# Editing a nanobody against a Haladaptatus reactivase subunit

How can one binder fit a surface that mixes acidic side chains with exposed nonpolar ones? Covering a nonpolar patch is usually favorable, but covering a carboxylate strips away water that polar partners must replace. This is the problem posed by our site, on a glycerol dehydratase reactivase beta/small subunit family protein from an unclassified Haladaptatus. All structures and effects on binding described here come from computation and an interface score, not from experiment.

The target, possibly one domain of the protein: MSNTVPSLRPQILVYHHGGRCDVLDFVEYGIEEEGVPWQVERIPRDELLMVANMAAEDSRLGIGIAIGDGNPSRIVLQHERMPEEQPIFDLSSPTTTQARLLGANSARLAKRTPLKRIRE

The starting nanobody: EVQLVESGGGLVQPGGSLRLSCVGSGRTFSSGRAGWYRQAPGQEPEFLARIYKNKFLIYADSVKGRFTISRDLAKSTVYLQMDYLKPEDTAVYYCNAKESRSSEEAWGQGTQVTVSS

Predicted structure:
Amino acid sequence: MSNTVPSLRPQILVYHHGGRCDVLDFVEYGIEEEGVPWQVERIPRDELLMVANMAAEDSRLGIGIAIGDGNPSRIVLQHERMPEEQPIFDLSSPTTTQARLLGANSARLAKRTPLKRIRE
Amino acid sequence: EVQLVESGGGLVQPGGSLRLSCVGSGRTFSSGRAGWYRQAPGQEPEFLARIYKNKFLIYADSVKGRFTISRDLAKSTVYLQMDYLKPEDTAVYYCNAKESRSSEEAWGQGTQVTVSS
Repeated sequence: MSNTVPSLRPQILVYHHGGRCDVLDFVEYGIEEEGVPWQVERIPRDELLMVANMAAEDSRLGIGIAIGDGNPSRIVLQHERMPEEQPIFDLSSPTTTQARLLGANSARLAKRTPLKRIRE
Repeated sequence: EVQLVESGGGLVQPGGSLRLSCVGSGRTFSSGRAGWYRQAPGQEPEFLARIYKNKFLIYADSVKGRFTISRDLAKSTVYLQMDYLKPEDTAVYYCNAKESRSSEEAWGQGTQVTVSS
């Protein structure tokens, strides 16, 4: 019987550069409110477009988020089918409201439901 | 289709070492990522290590410092060097590869590693 191939959990992957921060917390709140599983890992790399692409390709849902806590802070939401240079959202200096909406939209991409508008 | 074949498993005493190999077809490991997972009976699969085409490496905390992932693109092979093995490392070890922007990933059929006195 060769049907023993591991069954990995389908999860949104959130890769963040630094320690925990408000942006990360609110991204998580947004995902949780939409009811899709996620996992957070620390990836200390500044190339956030590359990191978001890595997260999306690592995710069994095909959805990745990269969070940079530099100055300015930044969030990138990516899907595995998009070119690395064309993320779904790329927010500079996001508010906590914008971070929460981006988190919700990551889950909505997984559920194939309409995305929420993110206002500046 | 990408096909992966693991080898190098076996029975080893605690404190010993093994090197696992994962041979892929063609240019399997040149355009995406490859990694190692393990699964003990009745347990969820555990991520161990991953290498990306840009040479960036990620290790699980449980194996950091004891396991080393590497690759040889000329041989289409990814390796897992496992040192200071413990009985809790007993599992079936699987390699995995995925091309960039592909929805398909490849898995080997696994190689058994048993760490026992």

Numbering is sequential along each chain, not by an antibody scheme. At the start, the binder's CDR1 and CDR2 loops face the target helix carrying Met54, Glu57 and Asp58. CDR3 reaches the target's Glu80 loop, and the framework rests against its N-terminal segment. Each step edits the incumbent, the best design so far, and is compared with it.

## Step 1: F56W

F56W, in CDR2, is inferior by the score. The binder's Phe56 rests against target Arg45 and Met54, whereas tryptophan yields no reliable pose. The larger ring may fit poorly, but there are no dependable contacts to confirm this.

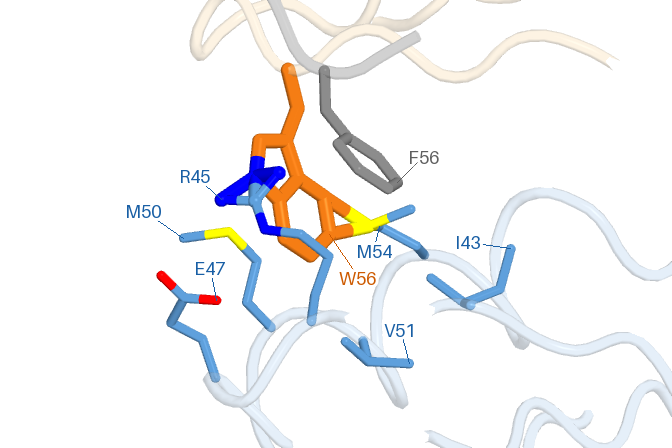
F56W near target Arg45, Met50 and Met54, with the old side chain gray, the new one orange and target residues blue. In every panel, a dashed line is a polar contact in that particular model; the text goes by what most predictions agree on, which may be fewer bonds.

## Step 2: R50I

With R50I, in CDR2, computed binding is essentially unchanged. The binder's Arg50 forms a salt bridge with target Asp58. Isoleucine cannot, and the pose shifts so that it meets target Pro6. The binder's Phe47 picks up target Val5 and Pro6 while other framework contacts lapse, perhaps an even trade. The incumbent stays.

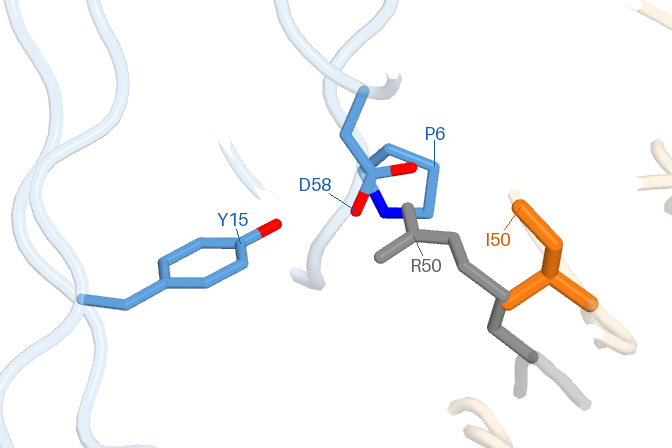
R50I with target Pro6, Tyr15 and Asp58.

## Step 3: S102Q

S102Q, in CDR3, raises computed binding and is carried forward. The binder's Ser102 only grazes target Glu80, and glutamine has no steady partner. The benefit seems indirect: neighboring Arg101 now hydrogen-bonds to the backbone of target Glu80 and Met82 and lies against Glu84, although the binder's Lys98 loses its salt bridge to Glu80.

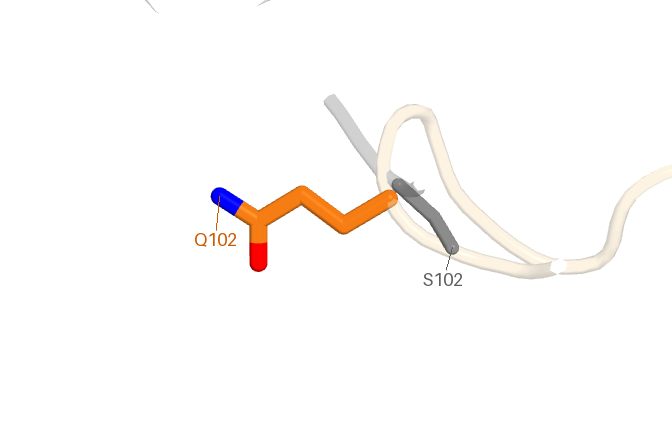
S102Q, with no target residue close enough to draw.

## Step 4: R101K

Computed binding goes down with R101K, in CDR3. Lysine lies against target Glu57 and Glu80 but lacks arginine's backbone hydrogen bonds and its contact with Glu84. Arginine's broad guanidinium group may span this loop better than a single amine can.

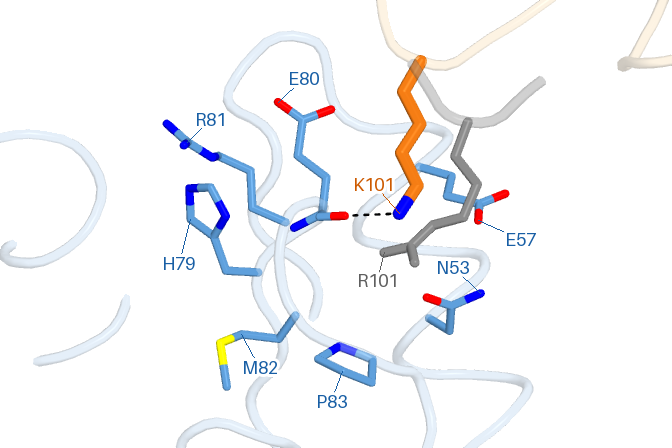
R101K with target Glu57, Glu80 and Met82.

## Step 5: N54H and E105L

Together, N54H in CDR2 and E105L in CDR3 are inferior by the score. The binder's Asn54 only brushes target Met50, and its Glu105 does the same with target Leu8. The edited design has no trustworthy pose, and neither edit can be singled out.

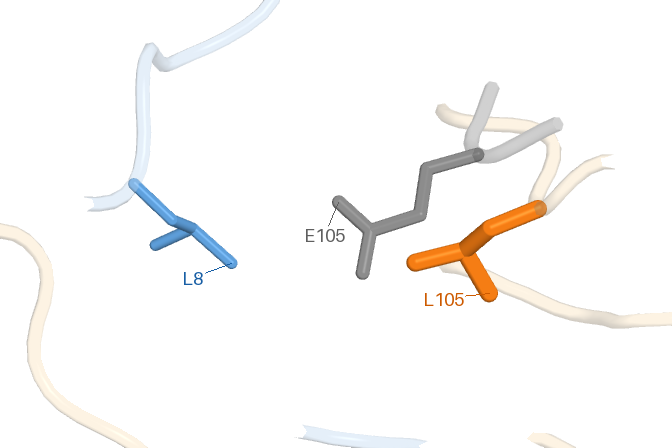
E105L beside target Leu8.

## Step 6: S100L

S100L, in CDR3, sends computed binding sharply down. The binder's Ser100 makes only glancing contact with target Glu57, and the leucine version cannot be placed with confidence. Extra bulk might disturb the loop, but the contacts do not explain so large a loss.

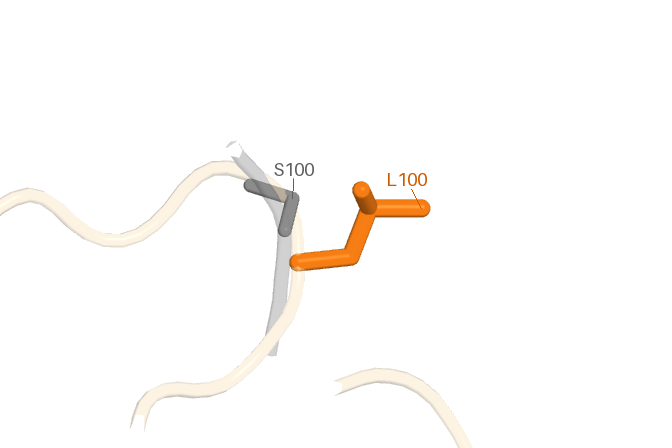
S100L, with no target residue near enough to show.

## Step 7: Y52V

By the score, Y52V in CDR2 is inferior. The binder's Tyr52 does two jobs, covering target Met54 and Asp58 with its ring and hydrogen-bonding to Asp58. Valine has neither the reach nor a hydroxyl, which may be why no convincing pose emerges.

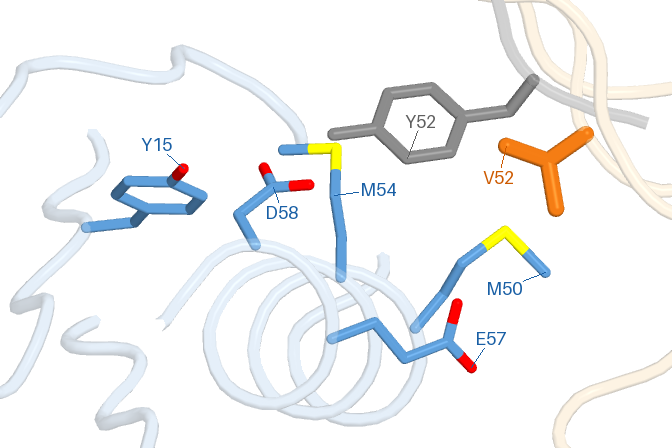
Y52V with target Met54, Glu57 and Asp58.

## Step 8: I58R

I58R, in CDR2, is superior by the score and joins the incumbent. The binder's Ile58 offers only nonpolar contact, with target Ile43 and Met54. Arginine still lies against Ile43, and adds a hydrogen bond to target Tyr15 and salt bridges to Glu41 and Asp58. A long chain with a charged tip appears to suit this mixed patch.

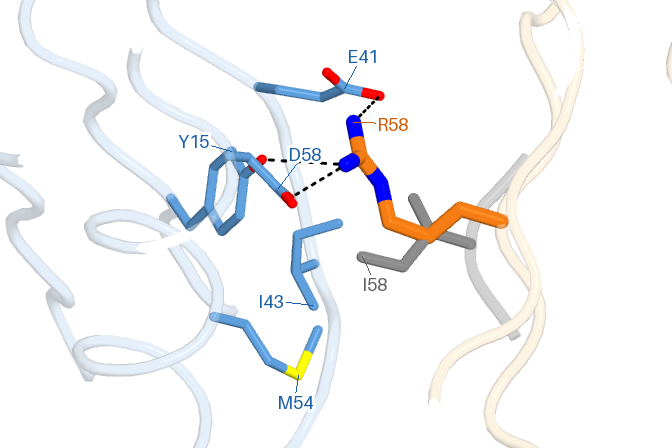
I58R with target Tyr15, Glu41, Ile43 and Asp58.

## Step 9: F56D

Computed binding falls steeply with F56D. Aspartate forms a salt bridge with target Arg45 but gives up the ring's packing against Ile43, Arg45 and Met54. The ion pair apparently cannot make up for that nonpolar cover.

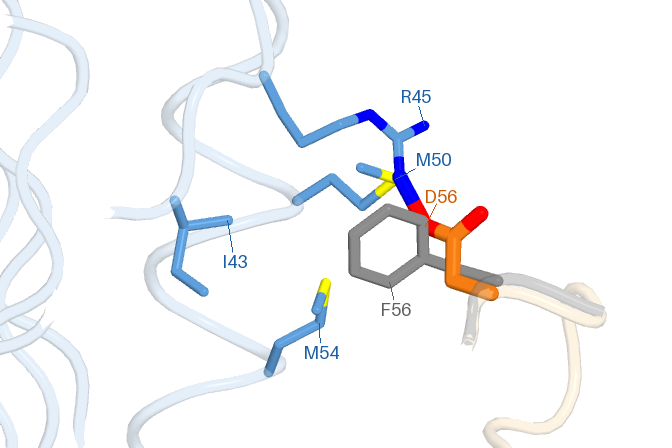
F56D with target Ile43, Arg45 and Met54.

## Step 10: R101K

R101K, made on the current incumbent, lowers computed binding. This time lysine keeps the backbone hydrogen bonds to target Glu80 and Met82 and engages Asn53 and Glu57. However, it loses arginine's salt bridge to Glu84, and the binder's Arg33, Arg58 and Lys98 each give up a contact. The missing reach to Glu84 is shared with step 4 and may matter.

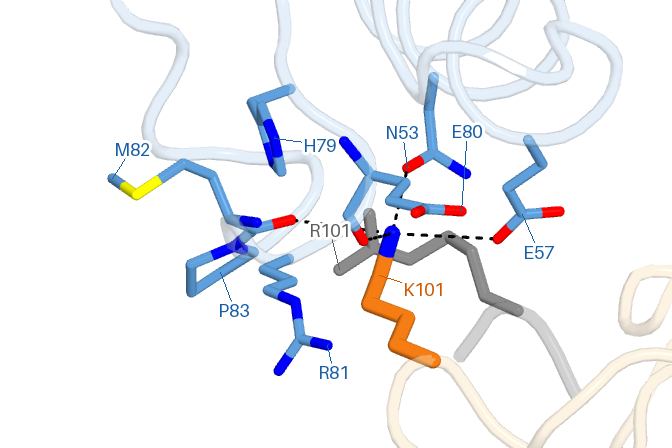
R101K with target Asn53, Glu57, Glu80 and Met82.

## Step 11: R33N

With R33N, in CDR1, computed binding goes up, and the edit is kept. The binder's Arg33 forms salt bridges with target Glu57 and Asp58, while asparagine simply hydrogen-bonds to Glu57. The binder's Arg101 now pairs with Glu57 and hydrogen-bonds to target Asn53, and the binder's Lys53 pairs with target Glu84. A smaller, neutral side chain may relieve crowding among positive charges.

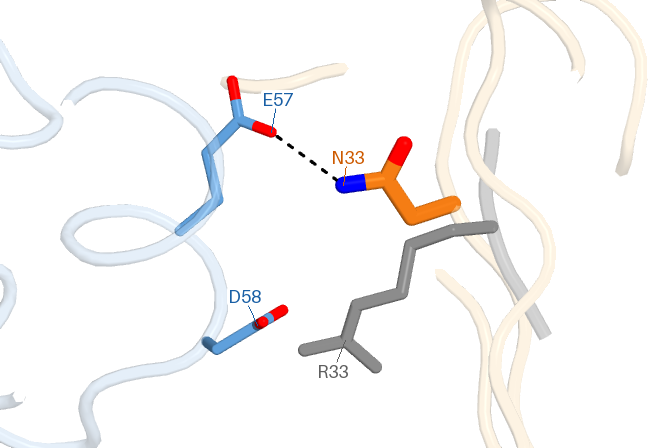
R33N with target Glu57 and Asp58.

## Step 12: Y52G

Y52G is far inferior by the score. Glycine hardly reaches target Met54, and tyrosine's packing and hydrogen bond at Asp58 disappear. The binder's Phe56 gains contact with target Met50, but this seems poor compensation for the missing ring.

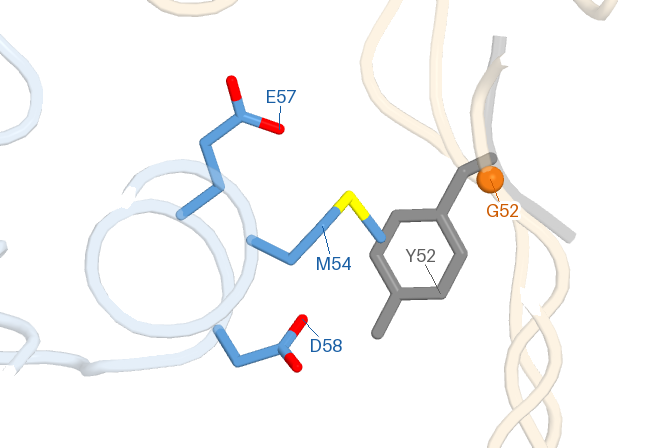
Y52G with target Met54, Glu57 and Asp58.

## Step 13: R58K and Q102Y

The pair R58K in CDR2 and Q102Y in CDR3 is superior by the score, and both are carried forward. The binder's Lys58 retains arginine's contacts with target Tyr15, Glu41 and Ile43, but not the salt bridge to Asp58. Where Gln102 only skims the target loop, Tyr102 lies against target Arg81 and hydrogen-bonds to it through backbone. That contact could contribute, but neither edit is tested alone.

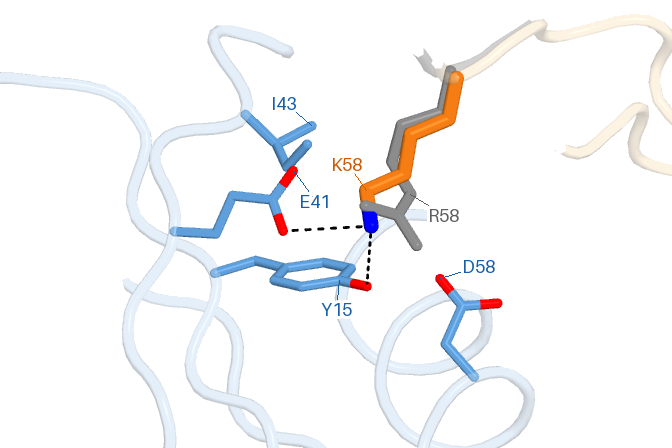
R58K with target Tyr15, Glu41, Ile43 and Asp58.

## Step 14: R50V

R50V brings a large drop in computed binding. The salt bridge to target Asp58 goes, valine finds no steady partner, and the binder's Arg101 loses contacts with target His79, Glu80 and Glu84. Isoleucine is tolerated here in step 2, but in an earlier design and with a shifted pose. Removing Arg50 may be costly unless other contacts replace it.

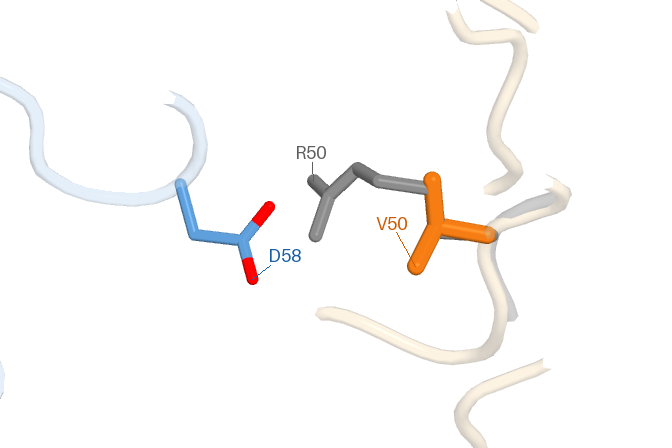
R50V beside target Asp58.

## Step 15: Y52R

Computed binding declines with Y52R. Arginine keeps tyrosine's contact with target Met54 and forms salt bridges with Glu57 and Asp58. Yet packing is lost between the binder's Arg50 and target Asp58, and between its Lys58 and target Ile43. As with valine and glycine, the missing aromatic ring is a plausible cause.

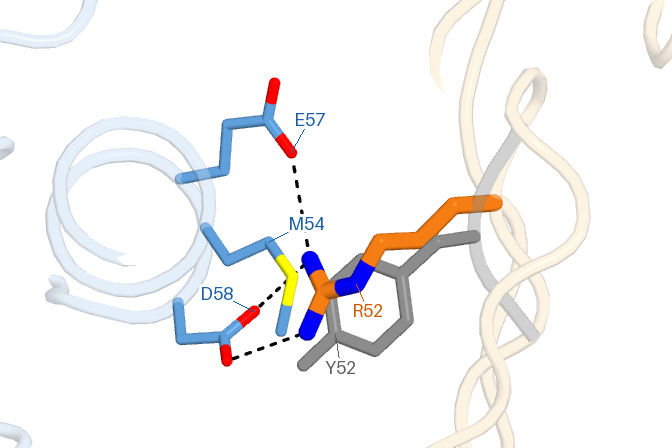
Y52R with target Met54, Glu57 and Asp58.

## Step 16: N54L

N54L alone is inferior by the score. The binder's Asn54 scarcely meets target Met50, and leucine makes no lasting contact. Nearby, the binder's Phe56 loses its packing on target Met54, suggesting that the edit acts through the shape of CDR2.

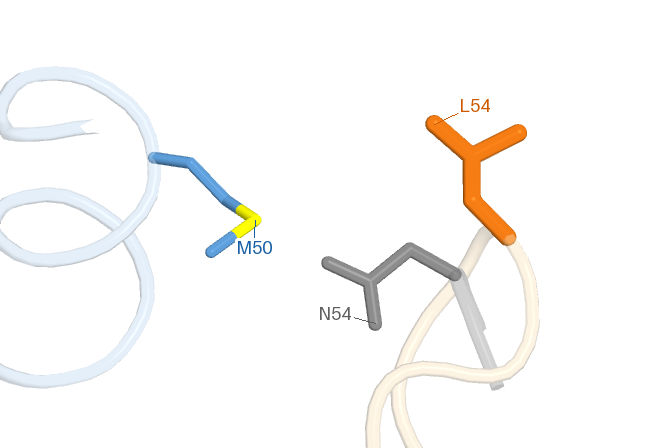
N54L beside target Met50.

## Step 17: F56I and R101K

Combining F56I with R101K takes computed binding far down. The binder's Ile56 still meets target Arg45 and Met54, and adds Met50. Its Lys101 keeps several of arginine's polar contacts but loses target His79 and Glu84. Because R101K is also unfavorable alone in earlier designs, the share due to F56I is unknown.

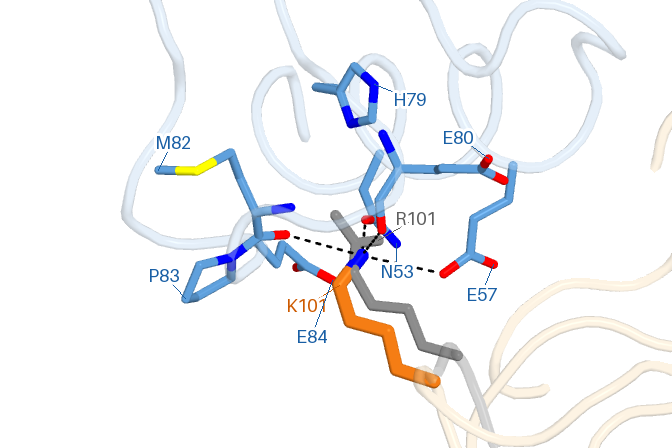
R101K with target Asn53, Glu57, His79, Glu80, Met82 and Glu84.

## The best design

The design from step 13 is the best overall: EVQLVESGGGLVQPGGSLRLSCVGSGRTFSSGNAGWYRQAPGQEPEFLARIYKNKFLKYADSVKGRFTISRDLAKSTVYLQMDYLKPEDTAVYYCNAKESRYSEEAWGQGTQVTVSS

It differs from the start by R33N, I58K and S102Y. It is far superior by the score, and its interface is predicted with confidence.

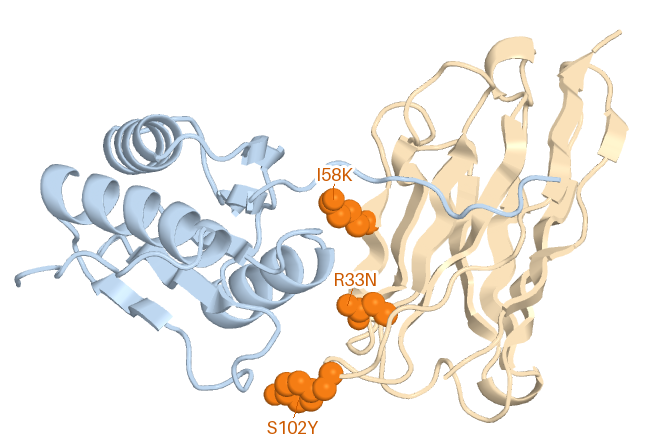
The final complex, with the target pale blue, the binder pale orange and side chains that differ from the start as orange spheres.

## What this target wants

The predictions favor aromatic cover for the target's Met54, supplied by the binder's Tyr52 and Phe56, with Tyr52 also hydrogen-bonding to target Asp58. They favor well-placed positive charges around this core: binder Arg50 for target Asp58, lysine or arginine at binder position 58 for the Tyr15, Glu41 and Ile43 patch, and binder Arg101 spanning target Glu57 and the loop from His79 to Glu84.

Neutral asparagine is preferred to arginine at binder position 33, and Tyr102 fits against target Arg81, though its separate value is untested. The framework's Tyr37, Pro45, Tyr94 and Trp107, never edited here, cover the target's Val5, Pro6 and Leu8.

In the binder, the predictions argue against exchanging either aromatic ring for a charge, shrinking Tyr52, enlarging Phe56, or putting lysine at 101, valine at 50, or leucine at 54 or 100. Even on this acidic surface, an added salt bridge does not guarantee better computed binding.